Mutating an antibody against an Hsp90 activator family protein

The target is an Activator of Hsp90 ATPase 1 family protein from Rhodobacterales.

Target sequence: MVDETHTGRLEIQRRYPHPVDRVFQAWTDAEHVKPWWGPADFTATQFENDFREGGAWRAVIVGPDGHSYGQSGRYTRIEANRLIAFTFRWDEDDAPDTEITVGFAPEGDRTLVTFRQSPFRDDESRTSHEAGWRECLDRLGARLGEGRR

Starting antibody Fv, numbered sequentially along each chain: VH: EVQLQESGPSLVKPSQTLSLTCSVTGDFSPYYAYSWIRKFPGNKLEYMGYIGYAGLTYYHPSLKSRISITRDTSKNQYYLQLNSVTTEDTATYYCARGLLEYWGQGTSVTVSS VL: DIVLTQSPATLSVTPGDSVSLSCRASQSVNNYLHWYQQKSHESPRLLIKYASQLMSGIPSRFSGSGSGTDFTLSINSVETEDFGMYFCQQSKTKLFTFGGGTKLEIK

In silico complex, binder last:
Amino acid sequence: MVDETHTGRLEIQRRYPHPVDRVFQAWTDAEHVKPWWGPADFTATQFENDFREGGAWRAVIVGPDGHSYGQSGRYTRIEANRLIAFTFRWDEDDAPDTEITVGFAPEGDRTLVTFRQSPFRDDESRTSHEAGWRECLDRLGARLGEGRR
Amino acid sequence: EVQLQESGPSLVKPSQTLSLTCSVTGDFSPYYAYSWIRKFPGNKLEYMGYIGYAGLTYYHPSLKSRISITRDTSKNQYYLQLNSVTTEDTATYYCARGLLEYWGQGTSVTVSS
Amino acid sequence: DIVLTQSPATLSVTPGDSVSLSCRASQSVNNYLHWYQQKSHESPRLLIKYASQLMSGIPSRFSGSGSGTDFTLSINSVETEDFGMYFCQQSKTKLFTFGGGTKLEIK
Repeated sequence: MVDETHTGRLEIQRRYPHPVDRVFQAWTDAEHVKPWWGPADFTATQFENDFREGGAWRAVIVGPDGHSYGQSGRYTRIEANRLIAFTFRWDEDDAPDTEITVGFAPEGDRTLVTFRQSPFRDDESRTSHEAGWRECLDRLGARLGEGRR
Repeated sequence: EVQLQESGPSLVKPSQTLSLTCSVTGDFSPYYAYSWIRKFPGNKLEYMGYIGYAGLTYYHPSLKSRISITRDTSKNQYYLQLNSVTTEDTATYYCARGLLEYWGQGTSVTVSS
Repeated sequence: DIVLTQSPATLSVTPGDSVSLSCRASQSVNNYLHWYQQKSHESPRLLIKYASQLMSGIPSRFSGSGSGTDFTLSINSVETEDFGMYFCQQSKTKLFTFGGGTKLEIK
């Protein structure tokens, strides 16, 4: 099967050993999102959201070298335990917004998450975002494991 | 340990484009910002801009209309283009990483006819 | 732009003297103020980050202090290898700015 992630869009899948309501909840409140938001070795120093359709969200992430990057967008669709869609932009960039969709599918007592983002202006941006989101989604998995205690 | 080295022409004519390359060896990270800085005659340092995470760039406002910073992560290189140069662009050009803890050796560029 | 004003412009001293170099910011930079040394024919070298954090490999005779708008680089007992230019730089904003420098020279 040919890779469908070049030019214009990306797709990442992750399976978490947690029920769908728990995995979905990790995306809803800023205090639950902030600890896992960003690539490995990044720290989200701000995360705020109004978790409803039309609500705004914003974040600041700080890289391992100390540079900060602002992010923001709006939620476009929320279907409890099934789908979260929101727009994404870098505050410092003049590129058009992208749309992210996060699909949640129960697989017994586990959850399949399908993360998609499009459209990207160029392959470098798409590739960088894919690498960062893969690390971010791994952090989500680690965060979910901590909560099981 | 990371090392940076600038390369490019030492002489450019007015109205032309200055193009420089920064080659990075050792510990390369795509999550770090990589910057261009220049030092004018008289020891004045000017931060020109960076390319950082996700390919995001930032440029000095006075240069924004004529500067471009790009990179090729497969070669561990990043680049400066400065269009429409004048004699006031004569300087030593440095590349640097992060919050400027690592600097290249610098390359002297003269703009004259 | 955040303007950094360094003083004095030139400081002439004898090896063994202790000196203080000043950097004043036009608005608060909190502790996002860094100090560099640049000797003749060399690139700048980061001495102190975040106002007071001495970089690995830098001699302990160097120290930094201050916050907000007023910052000081101190050299206790200047050695002959210390002569050169010293710059402060702020990283509070994405547009990094540098001070005009202090030349430390032999008397």

All structures and outcomes here are computed predictions, not measurements.

Problem: With heavy-chain Ala54Val, Leu56Gly and Gly98Pro and light-chain Phe96Tyr, is the antibody predicted to hold the target as well as before?

Solution: No, far less well, and no reliable pose emerges. In the parent, heavy-chain CDR-H2 residues Ala54 and Leu56 rest on target Trp90, with Leu56 also reaching Tyr69 and Asp93. Heavy-chain Gly98 and light-chain Phe96 meet target His67. Glycine removes a hydrophobic side chain and proline constrains the backbone, but no single mutation can be blamed. The parent stays.

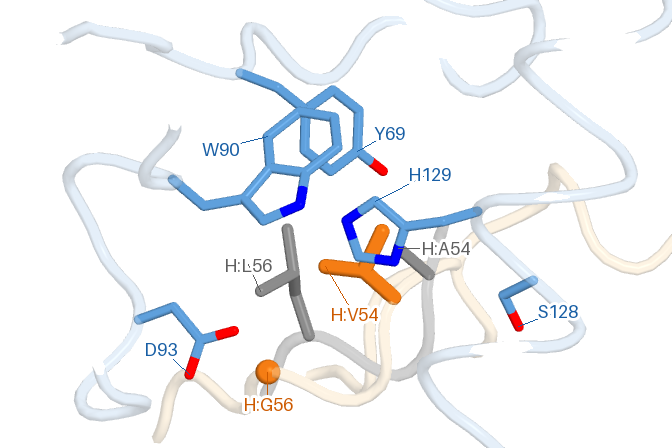
Heavy-chain Ala54Val and Leu56Gly near target Tyr69, Trp90 and Asp93, with old side chains gray, new ones orange and target residues blue. Each close-up shows one of several predicted models, with close polar atoms joined by dashes; the text follows the consensus of the predictions, so the two can differ.

Problem: Would heavy-chain Leu99Ile be expected to bind more weakly than the parent, or more strongly?

Solution: More strongly, most likely. In CDR-H3, leucine lies against target Asp65, Gly66 and His67, while isoleucine touches only Gly66. Heavy-chain Tyr31 also leaves target Pro39, so the contacts do not explain the gain. This variant becomes the parent.

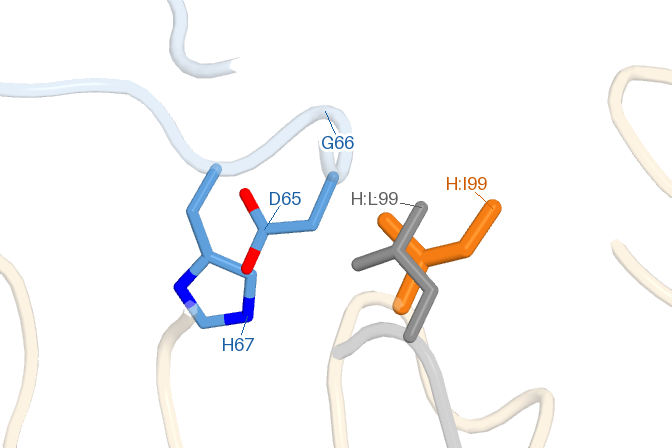
Heavy-chain Leu99Ile beside target Asp65, Gly66 and His67.

Problem: How do heavy-chain Pro30Ile, Ala33Lys and Gly55Ala with light-chain Phe96Glu alter the predicted interaction?

Solution: They enhance it. In the heavy chain, Ile30 of CDR-H1 and Ala55 of CDR-H2 settle against target Ser128 and Glu124, while Lys33 keeps alanine's backbone hydrogen bond to target Asp65 and its packing on His67. Heavy-chain Tyr31 regains target Pro39, packs against Gly132 and hydrogen-bonds to the Ala131 backbone.

Light-chain Glu96 gives up target His67, and heavy-chain Gly98 and Ile99 lose their hold on His67 and Gly66. Closer packing along the target's helix may outweigh these losses, though the credit cannot be divided. All four mutations are carried forward.

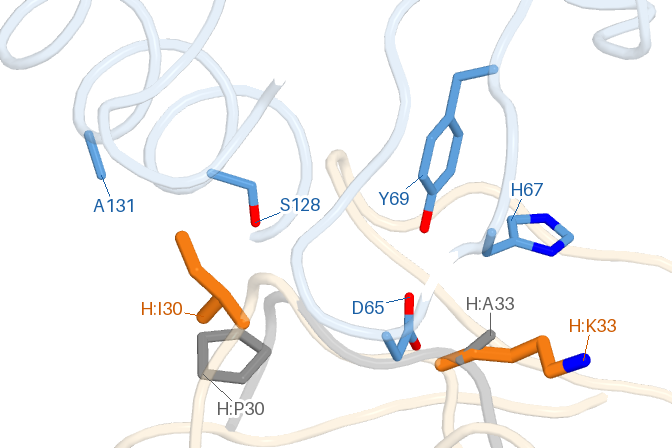
Heavy-chain Ala33Lys and Pro30Ile with target Asp65, His67 and Ser128.

Problem: Does the modelled heavy-chain Tyr53Val variant hold on as well as the parent?

Solution: No, much less well. This CDR-H2 tyrosine spans target Pro39, Phe42, Tyr69, Trp90 and Gly132. Valine still touches the aromatic residues but loses Pro39, Gly132 and the hydrogen bond from its own backbone to Tyr69. Heavy-chain Ile30 and Tyr31 lose helix contacts, and light-chain Lys94 loses its salt bridge to target Glu92. Valine seems too short to fill the site, and the parent is kept.

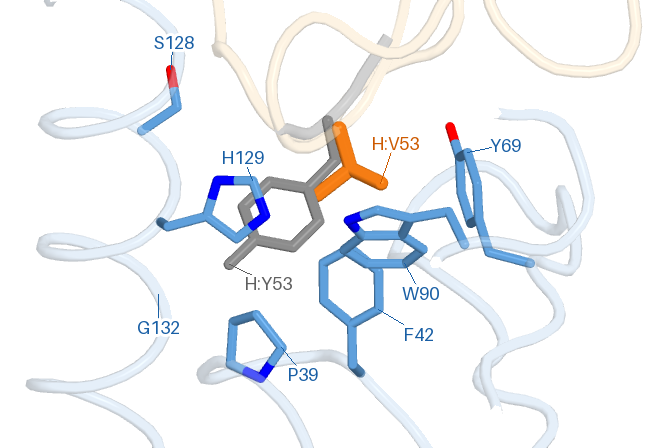
Heavy-chain Tyr53Val among target Pro39, Phe42, Tyr69, Trp90 and Gly132.

Problem: Should heavy-chain Tyr34Trp make predicted binding weaker or stronger?

Solution: Probably neither. Neither ring makes steady contact with the target from this CDR-H1 position, which may be why the extra bulk matters little. A new hydrogen bond between the heavy-chain Ala54 backbone and target Ser128 brings no clear benefit. Tyrosine stays.

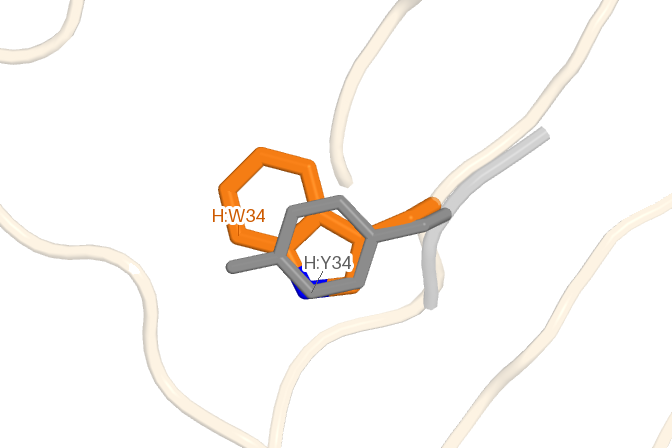
Heavy-chain Tyr34Trp, with no target residue near enough to be drawn.

Problem: What happens to the computed interaction with heavy-chain Tyr32Asp and Tyr53Phe and light-chain Tyr50His and Lys94Leu?

Solution: It is greatly diminished, and the antibody cannot be placed with confidence. Heavy-chain Tyr32 in CDR-H1 rests on target Pro64 and Asp65, where an aspartate could meet charge repulsion. Heavy-chain Phe53 lacks tyrosine's hydroxyl, and leucine cannot replace the salt bridge from light-chain Lys94 in CDR-L3 to target Glu92. Light-chain Tyr50 only grazes target Asp65. The causes cannot be separated, and this step is discarded.

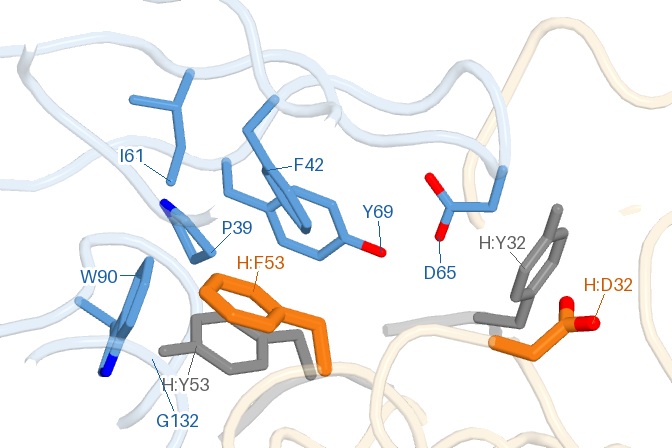
Heavy-chain Tyr53Phe and Tyr32Asp near target Phe42, Asp65, Tyr69 and Trp90.

Problem: Is the target predicted to be held as well with heavy-chain Tyr32Asp, Gly52Ser and Tyr53Phe and light-chain Lys94Arg?

Solution: No, far less well, again without a trustworthy pose. Arginine preserves the light-chain charge facing target Glu92, and serine adds a polar group where heavy-chain Gly52 brushes target Tyr69. Suspicion falls on the two mutations shared with the previous step, but neither is tested alone. The parent is unchanged.

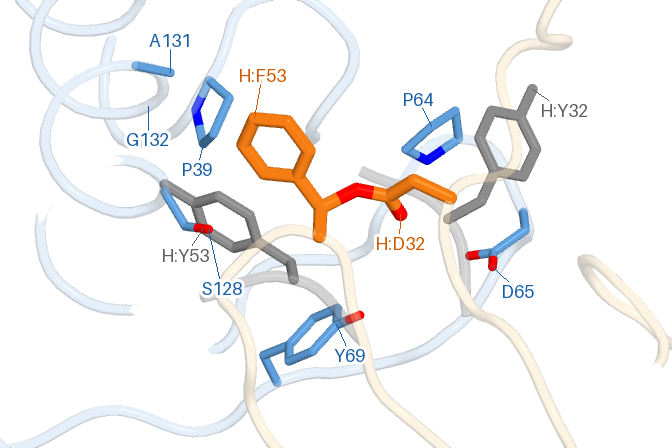
Heavy-chain Tyr53Phe and Tyr32Asp, overlaid on the parent's pose, near target Pro64, Asp65 and Tyr69.

Problem: Would heavy-chain Gly52Pro, Ala54Val, Ala55His and Gly98Arg weaken or strengthen modelled binding?

Solution: Weaken it greatly, most likely. Each new side chain finds a target partner: Pro52 and Val54 reach Tyr69, His55 trades Glu124 for Trp90, and Arg98 lies against Asp65. However, heavy-chain Tyr50 loses its hydrogen bond to target His67, heavy-chain Leu56 leaves Tyr69, and light-chain Lys94 no longer packs on Glu92. Added bulk may displace better contacts. None of these mutations is kept.

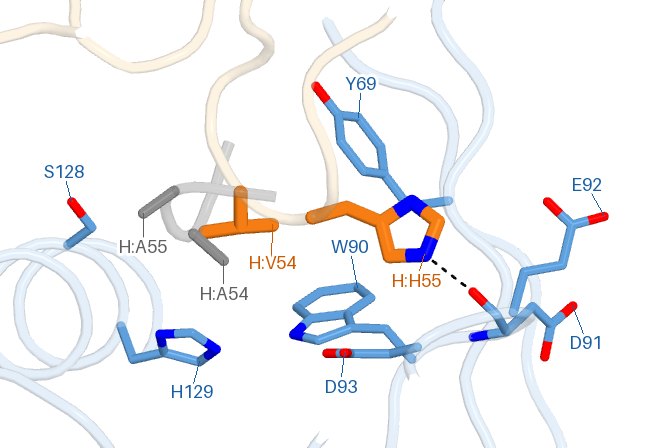
Heavy-chain Ala54Val and Ala55His near target Tyr69 and Trp90.

Problem: How does heavy-chain Tyr31Leu change the predicted interaction?

Solution: It diminishes it sharply. This CDR-H1 tyrosine packs on target Pro39, Phe42, Pro64, Gly132 and Glu135, and hydrogen-bonds to Glu135 and the Ala131 backbone. Leucine retains only Phe42 and Pro64. It suits the hydrophobic part of the site but apparently lacks the reach and polar tip to engage the helix. Tyrosine remains.

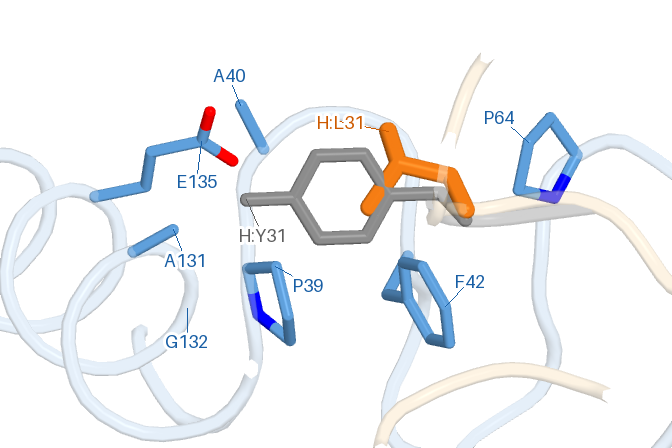
Heavy-chain Tyr31Leu among target Phe42, Pro64, Ala131 and Glu135.

Problem: Is heavy-chain Tyr31Arg expected to grip the target as well as the parent does?

Solution: No, less well, though the drop is smaller than with leucine. Arginine keeps target Phe42 and Pro64, forms salt bridges with Asp41 and Glu135, and hydrogen-bonds to the Ala40 backbone. It misses Pro39, Ala131 and Gly132, suggesting that charge pairing only partly replaces the ring's fit. The parent stands.

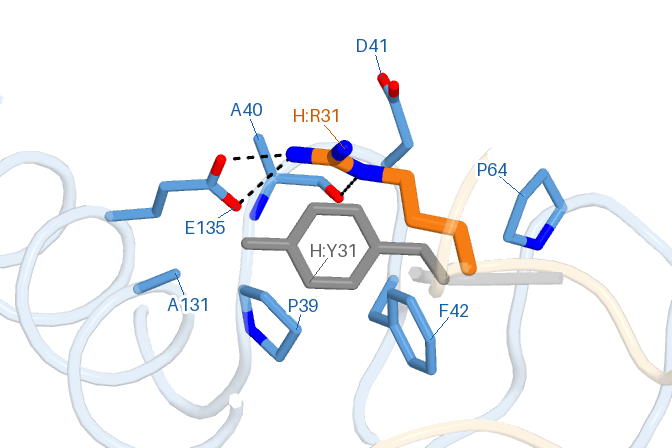
Heavy-chain Tyr31Arg with target Ala40, Asp41, Phe42 and Glu135.

Problem: Would predicted binding be weaker or stronger with heavy-chain Tyr31Lys, Lys33Ser, Tyr53Gly and Leu56Glu?

Solution: Far weaker, most likely, with no dependable pose. Both central tyrosines disappear, serine shortens the side chain lying on target His67, and glutamate puts negative charge near target Trp90 and Asp93. Earlier steps make the tyrosines plausible causes, without isolating them here. The variant is set aside.

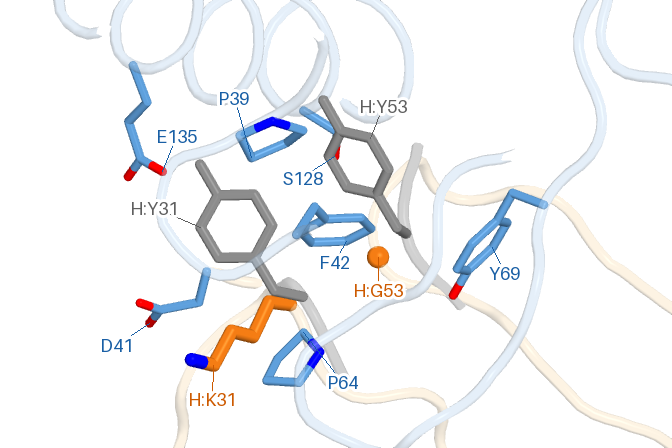
Heavy-chain Tyr31Lys and Tyr53Gly, overlaid on the parent's pose, near target Phe42, Tyr69 and Glu135.

Problem: What does heavy-chain Tyr53Ile do to the modelled interaction?

Solution: It greatly diminishes it. Isoleucine touches target Pro39 as well as Phe42, Tyr69 and Trp90. Like valine, though, it loses Gly132 and the hydrogen bond to Tyr69, and heavy-chain Tyr31 again releases the target Ala131 backbone. Hydrophobicity alone seems insufficient in this aromatic cluster, so tyrosine is retained.

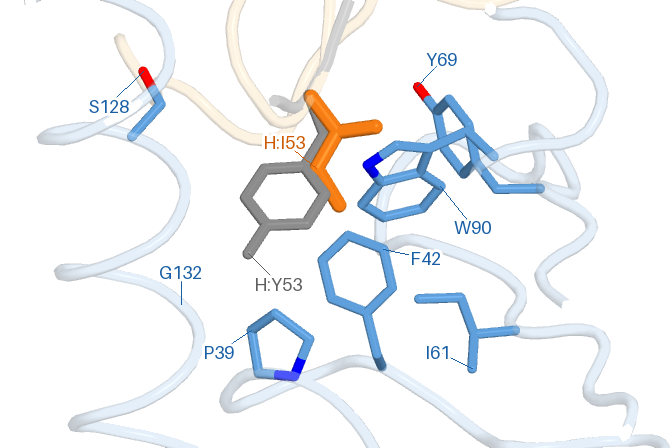
Heavy-chain Tyr53Ile among target Pro39, Phe42, Tyr69 and Trp90.

Problem: Does heavy-chain Gly52Ala hold the target as well as the parent in the prediction?

Solution: Yes, and even better. Glycine in CDR-H2 scarcely reaches target Tyr69, whereas alanine packs against it with no contact lost elsewhere. A methyl group probably fills a small gap. Serine and proline appear here only alongside other mutations, so the size limit is uncertain. This variant becomes the parent.

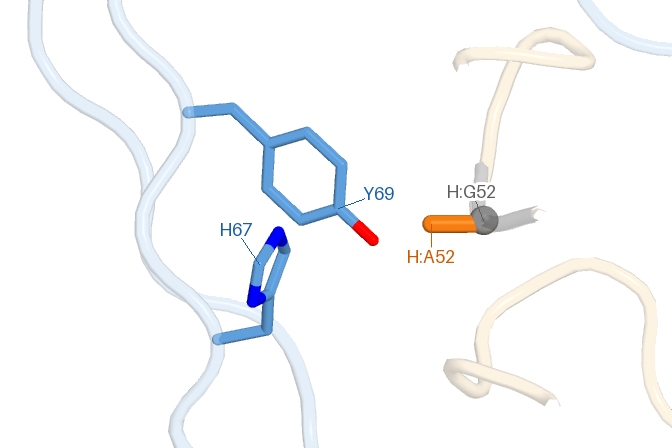
Heavy-chain Gly52Ala beside target His67 and Tyr69.

Problem: In this new parent, would heavy-chain Tyr31Arg be expected to bind more weakly or more strongly?

Solution: More weakly, most likely. Tyrosine now hydrogen-bonds to the backbone of target Gly132 as well as Ala131. Arginine gives up both, although it keeps Phe42 and Pro64, pairs with Glu135 and bonds to the Ala40 backbone. Heavy-chain Tyr53 also loses target Gly132, hinting that the tyrosines support each other. The parent is kept.

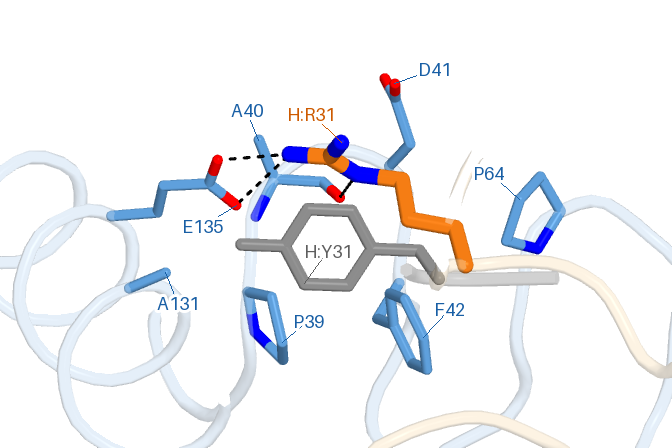
Heavy-chain Tyr31Arg near target Ala40, Phe42, Pro64 and Glu135.

The best design carries heavy-chain Pro30Ile, Ala33Lys, Gly52Ala, Gly55Ala and Leu99Ile and light-chain Phe96Glu. It has a confidently modelled interface and is predicted to bind far better than the start.

Its sequence: VH: EVQLQESGPSLVKPSQTLSLTCSVTGDFSIYYKYSWIRKFPGNKLEYMGYIAYAALTYYHPSLKSRISITRDTSKNQYYLQLNSVTTEDTATYYCARGILEYWGQGTSVTVSS VL: DIVLTQSPATLSVTPGDSVSLSCRASQSVNNYLHWYQQKSHESPRLLIKYASQLMSGIPSRFSGSGSGTDFTLSINSVETEDFGMYFCQQSKTKLETFGGGTKLEIK

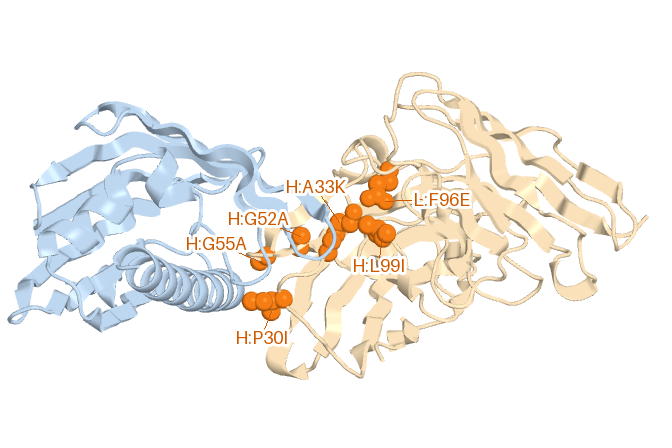
The whole final complex, with the target pale blue, the antibody pale orange and side chains that differ from the start as orange spheres.

Against this target, the predictions favor tyrosine at heavy-chain positions 31 and 53. Tyr31 links target Pro39, Phe42 and Pro64 to the helix at Ala131, Gly132 and Glu135. Tyr53 fills the target's cluster of Phe42, Tyr69 and Trp90 and hydrogen-bonds to the Ser128 backbone. Beside it, heavy-chain position 52 favors alanine over glycine, and position 99 prefers isoleucine to leucine for unclear reasons.

The supporting contacts are not tested singly. Heavy-chain Ala54 and Leu56 offer nonpolar surfaces to target Trp90, and Ile30 to Ser128, while heavy-chain Tyr32, Lys33 and Tyr50 cover the target's stretch from Pro64 to His67. Positive charges at heavy-chain Arg71 and light-chain Lys94 pair with target Glu124 and Glu92.

The predictions argue most clearly against trading either central tyrosine for an aliphatic side chain, or heavy-chain Tyr31 for arginine despite its salt bridges. More tentatively, they discourage crowding CDR-H2 with several bulky residues or placing acidic side chains beside target Asp65 and Asp93.